A phenylalanine on a strand, just past a pair of loop glycines, marked the binding site on the target, an SprT-like domain-containing protein from a viral metagenome. A 65-residue minibinder lay against this site, touching it with two helices and a short terminal loop.

Target sequence: MELNWLRGILMIKLPKKIKVGGAVYKVNLGKETENGYVGYHDYHNQIIKVATTHTGDDRHNLMILETLLHEVIHAISAIWLEDKLSEKVVTKLSTALFFLLTQNNLMLREIKLPKKIKYGGFIYDIVSPPPKEIEMDEDSFFSTTNDAICRIYVKYSDSDAPFYIKSLFMKTLLKMVMRLHGSFSDEEVEDIYSSCFYQGLYQVLVDNNIDTLIYNEYNKKVR

Starting binder: GMTEKELNERAAELRGILAELNPKVIKAYDNGDKKKFKKYYFLRQKYEKQRQKVFAKLDIIKDQR

That phenylalanine, target F122, met both binder helices. The first helix also reached target I149 and R151, while the second ran past target H181 and T95. Each round edited the best design so far, and edits were carried forward only where stated. All structures and binding outcomes here were computed, and none was measured.

Round 1 made E48L+F55W in the second helix, where E48 had rested on target F122, and F55 on target T95, F99 and H181. Introduced into this binder, the pair was a predicted improvement and was carried forward. L48 stayed on F122, and W55 met target F99, Y119 and H181. Leucine plausibly suited an aromatic neighbour better than a charged glutamate did, but neither edit was tested alone.

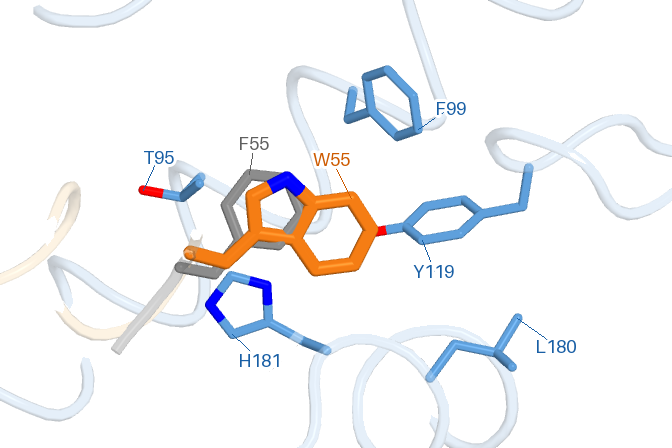
F55W, with the old side chain gray, the new one orange, and target T95, F99, Y119, L180 and H181 blue. Here and below, any dashes link polar atoms that lie close in one sampled model; the text counts only contacts that most of the models share.

Round 2 tried L48V, shortening the side chain that lay on target F122. Given this edit, the variant was expected to fall far short of the best design so far. No reliable bound arrangement emerged. Valine may have lacked the reach of both leucine and glutamate, and it also favors helices less.

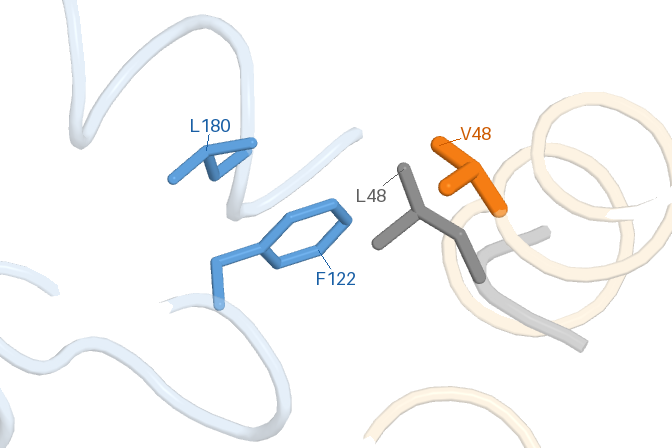
L48V beside target F122 and L180.

In round 3, N22W+R65V changed a first-helix asparagine that grazed target G121, F122, I123 and C150, and the terminal arginine that lay on target V38 and H54. The computed consequence was much worse binding. The binder could not be placed with confidence, so crowding by the tryptophan was only a possible cause.

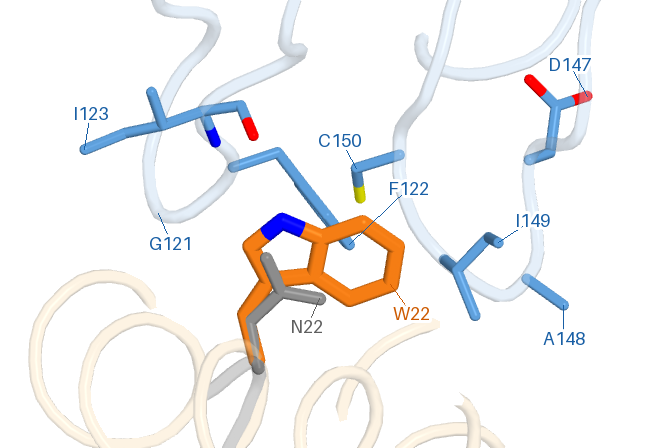
N22W, overlaid on the earlier pose, near target G121 to I123 and D147 to C150.

Round 4 made I26L at the first helix's contact with target I149. With it in place, predicted binding was far weaker than for the best design so far. There was no trustworthy complex to inspect. Because the two side chains are isomers, the result suggested that shape mattered here beyond hydrophobicity.

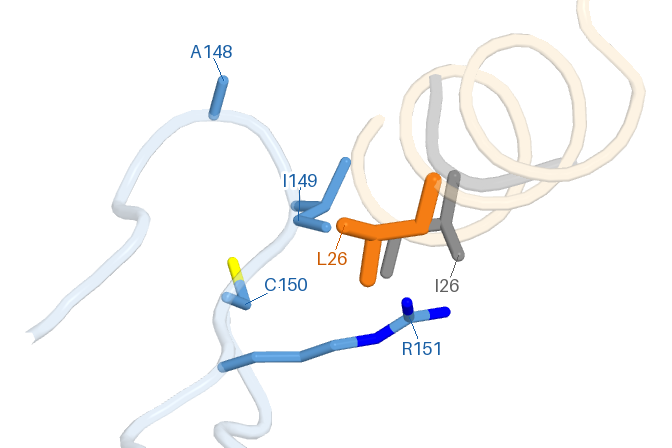
I26L, overlaid on the earlier pose, near target A148, I149, C150 and R151.

Round 5 combined Y41W+W55S in the second helix, where Y41 had touched target A148, and W55 target F99, Y119 and H181. In this binder, the pair was a large setback for modelled binding. Its position on the target became uncertain. Lost packing at 55 or excess bulk at 41 could each have been responsible.

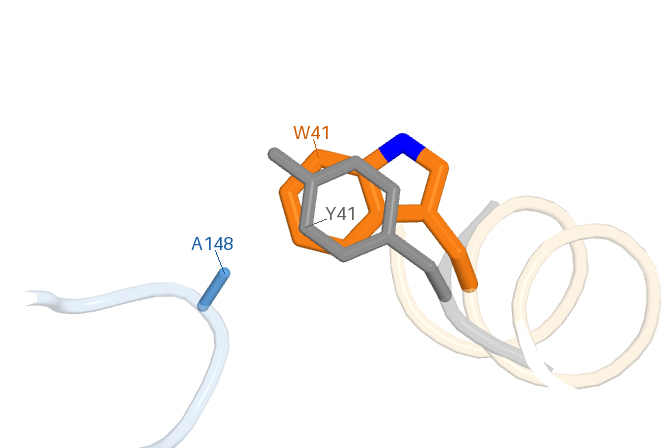
Y41W, overlaid on the earlier pose, beside target A148.

Round 6 tried D30P+Y41F. In the first helix, D30 had formed a salt bridge with target R151, while Y41 in the second leaned on target A148. The variant was expected to bind far less well than the best design so far, and no dependable pose was found. Proline removes the charge and can disrupt a helix, but the missing tyrosine hydroxyl could also have mattered.

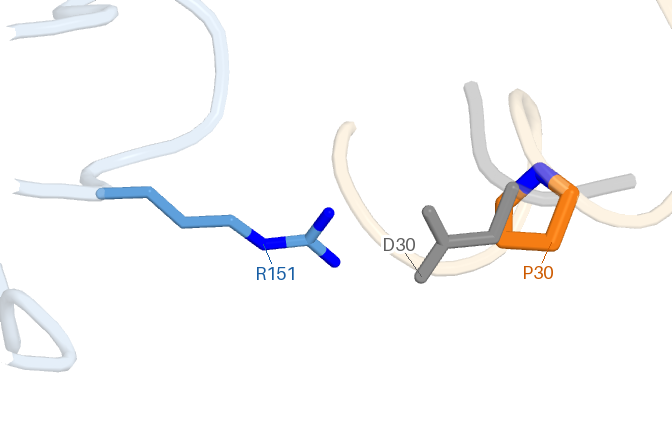
D30P, overlaid on the earlier pose, beside target R151.

Round 7 made R15P+Q52M. R15, in the first helix, had lain on target G120. Q52, in the second, had hydrogen-bonded to the backbone of target R179 and L180 and touched H181 and G182. The computed result was that binding held. P15 stayed on G120 and M52 packed against L180 and G182 without those bonds. New hydrogen bonds, from binder A19 and R51 to the target backbone at G121 and L180 respectively, may have compensated.

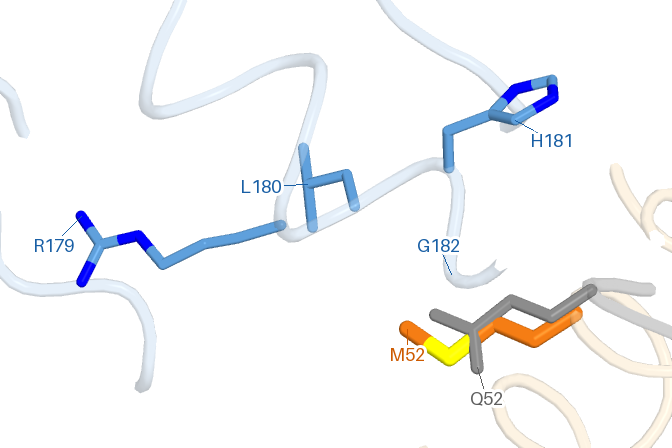
Q52M among target R179, L180, H181 and G182.

Round 8 introduced R51F at a second-helix arginine that had rested against target F122. With this edit, predicted binding was stronger than for the best design so far, and it was carried forward. F51 touched target G120 instead. Removing a long, positively charged side chain from this largely nonpolar patch may have counted for more than adding the ring.

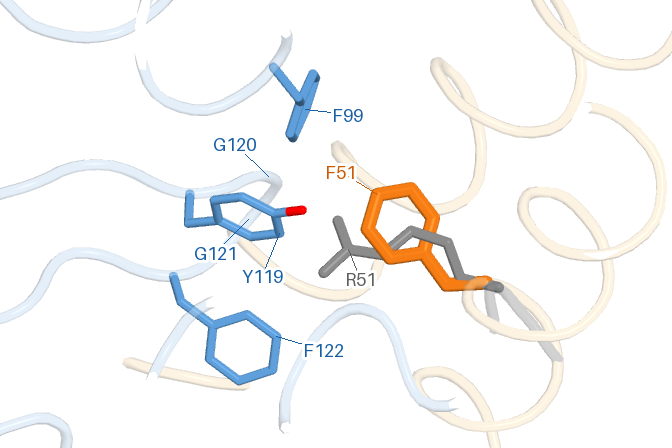
R51F near target F99, Y119, G120, G121 and F122.

Round 9 paired Y29F+Q52M. Y29, in the first helix, had touched target I149, and Q52 still bonded to the backbone of target R179 and L180. Together the edits were a large predicted setback. F29 kept its contact, while M52 lay on target L180, H181 and G182 without hydrogen bonds. Those bonds may have gone uncompensated this time, or the tyrosine hydroxyl mattered in a way the contacts did not show.

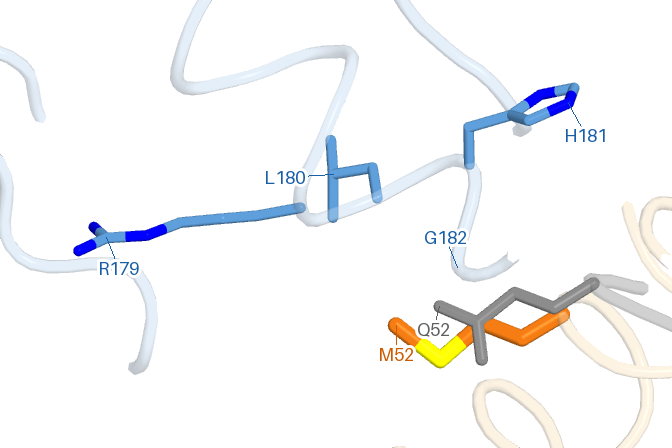
Q52M beside target R179, L180, H181 and G182.

Round 10 tested D63L at the end of the second helix, where the aspartate had hydrogen-bonded to target T91 and sat near the like charge of target E87. The variant was expected to roughly equal the best design so far. L63 packed against target E87, K88 and T91, so relief from repulsion perhaps just offset the lost bond.

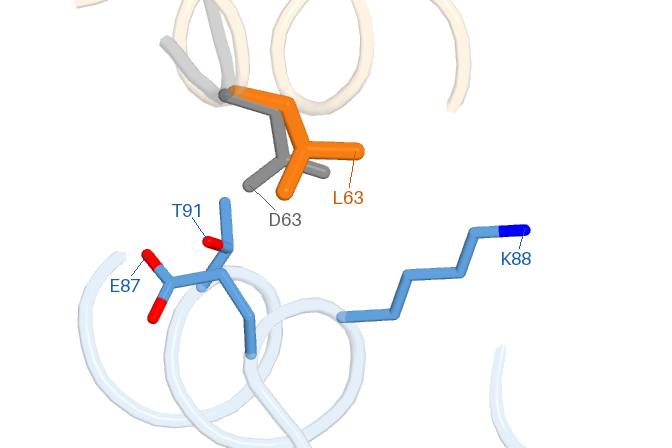
D63L beside target E87, K88 and T91.

Round 11 made R15I+D63L, replacing the arginine on target G120 along with the same aspartate near target E87 and T91. Computed binding improved, and both edits were carried forward. I15 remained on G120, L63 packed as in round 10, binder N22 gained a hydrogen bond to the backbone of target G121, and binder R44 settled against target A148. Since D63L alone had been neutral, R15I appeared to make the difference, alone or jointly with it, perhaps because a compact, uncharged residue fitted the glycine loop better.

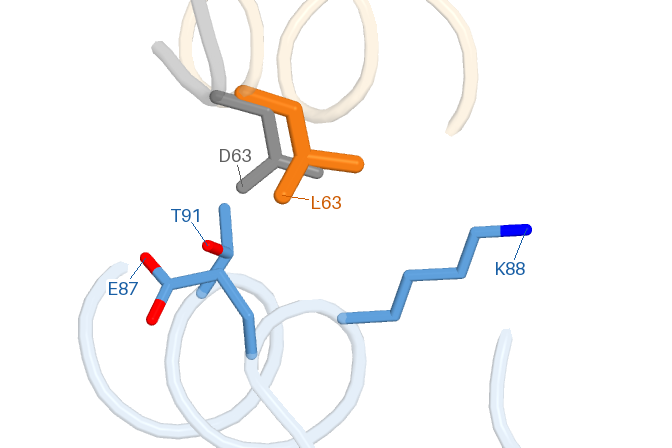
D63L with target E87, K88 and T91.

Round 12 tried K62A+R65W. K62, late in the second helix, had formed a salt bridge with target E66, and R65 had touched target H54. With both in place, predicted binding was about the same as for the best design so far. A62 only brushed target T91 and T95, while W65 spread over target V38, H54 and M63. Either the added packing balanced the lost bridge, or neither mattered much.

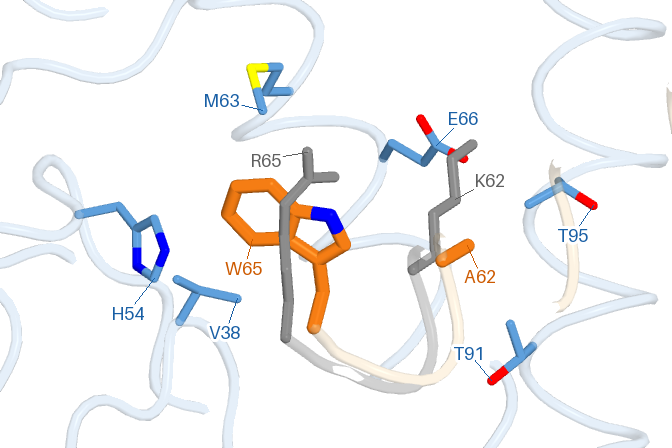
K62A+R65W near target V38, H54, M63, E66, T91 and T95.

Round 13 made K62N alone, again changing the partner of target E66. Introduced into this binder, it was a neutral change for modelled binding. N62 hydrogen-bonded to target T95 instead. Taken with round 12, this suggested that the salt bridge was dispensable.

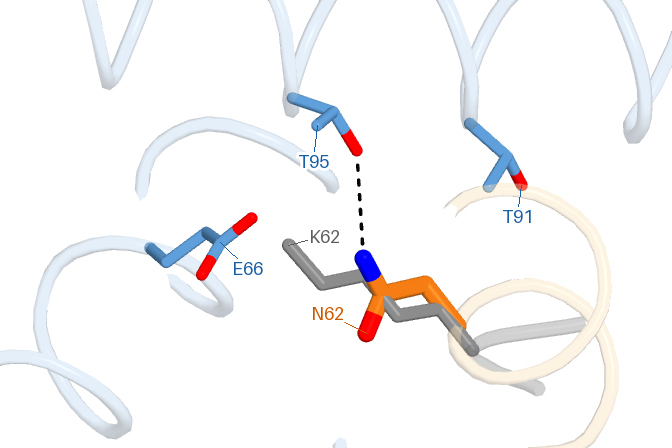
K62N near target E66, T91 and T95.

Round 14 tested R44M in the second helix, where the arginine had packed against target F122 and A148 and hydrogen-bonded to the backbone of D147 and A148. The variant was expected to fall far below the best design so far. M44 retained only the F122 contact, and binder N22 lost its bond to target G121. Methionine could imitate arginine's nonpolar stem but not its hydrogen-bonding tip, which probably anchored the binder to this target loop.

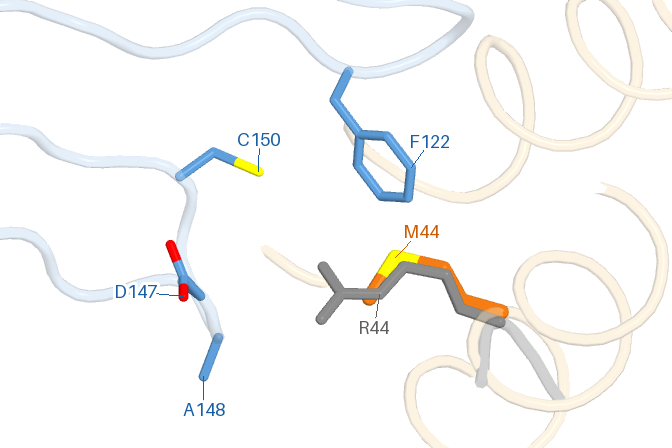
R44M among target F122, D147, A148 and C150.

Round 15 made I15T+L18V in the first helix, where I15 had touched target G120, and L18 target G121 and F122. In the prediction, binding held. Both smaller residues kept those contacts, which may explain the tolerance, although binder N22 lost its backbone bond to G121.

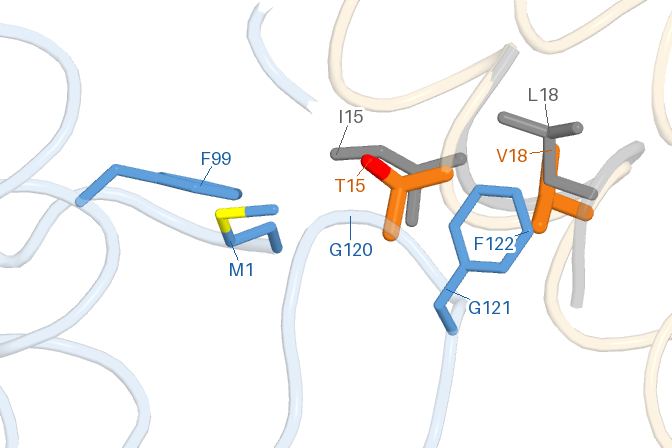
I15T+L18V near target F99, G120, G121 and F122.

Round 16 combined F51E+L63Y. By then F51 only skimmed target Y119 and L180, while L63 lay on target E87, K88 and T91. With these edits, computed binding was about level with the best design so far. E51 made no lasting contact, and Y63 kept E87 and K88. This fitted the idea that position 51 had benefited mainly from losing arginine.

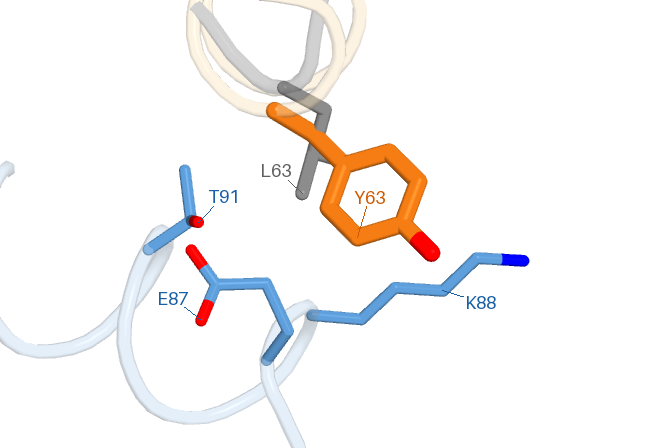
L63Y beside target E87, K88 and T91.

Round 17 tried W55I, where the tryptophan had covered target T95, F99 and H181. In this binder, the edit was neutral for predicted binding. I55 touched only H181, but binder I15 and F51 now reached target F99, possibly making up for the missing ring.

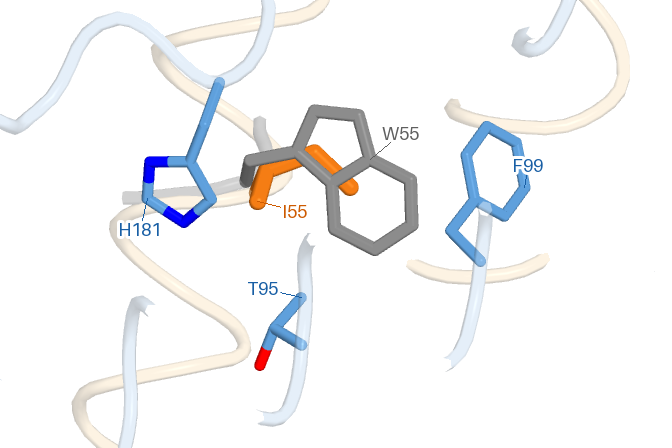
W55I near target T95, F99 and H181.

The best design overall came from round 11. It carried R15I+E48L+R51F+F55W+D63L and was predicted to bind far better than the start, with a confidently modelled interface.

Final binder: GMTEKELNERAAELIGILAELNPKVIKAYDNGDKKKFKKYYFLRQKYLKQFQKVWAKLDIIKLQR

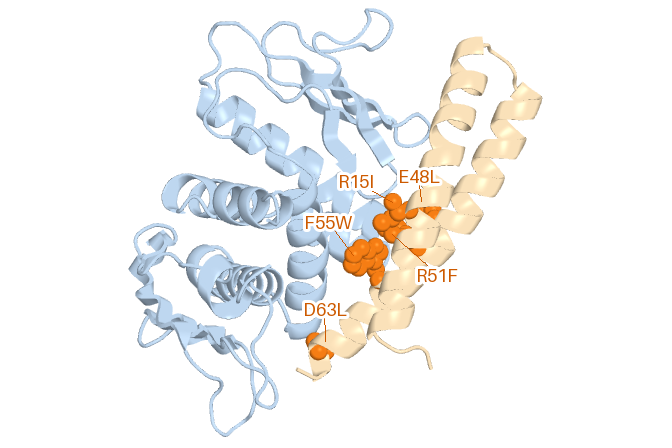
The whole final complex, with the target pale blue, the binder pale orange, and side chains that differ from the start as orange spheres.

The predictions favored a binder built around target F122 and the target loop from D147 to I149. The clearest preferences, from single edits, were arginine at binder position 44 to bond with that loop's backbone, leucine over valine at 48 to reach F122, and isoleucine over leucine at 26 against I149. Near target G120, they favored replacing the binder's arginines, with a compact, uncharged residue at 15 and phenylalanine at 51, though that ring seemed optional.

The favored design also kept binder N22 and Q52 for hydrogen bonds to the target backbone, Y29 and Y41 for packing, and D30 opposite target R151. These were only edited in pairs, so their individual importance remained uncertain. Further along the binder, position 55 accepted either tryptophan or isoleucine, and positions 62 and 63 tolerated varied chemistry. The changes to avoid, by these predictions, were removing the polar tip at 44, shortening 48 and reshaping 26, and, less certainly, adding bulk at 22 or 41, proline at 30 or serine at 55.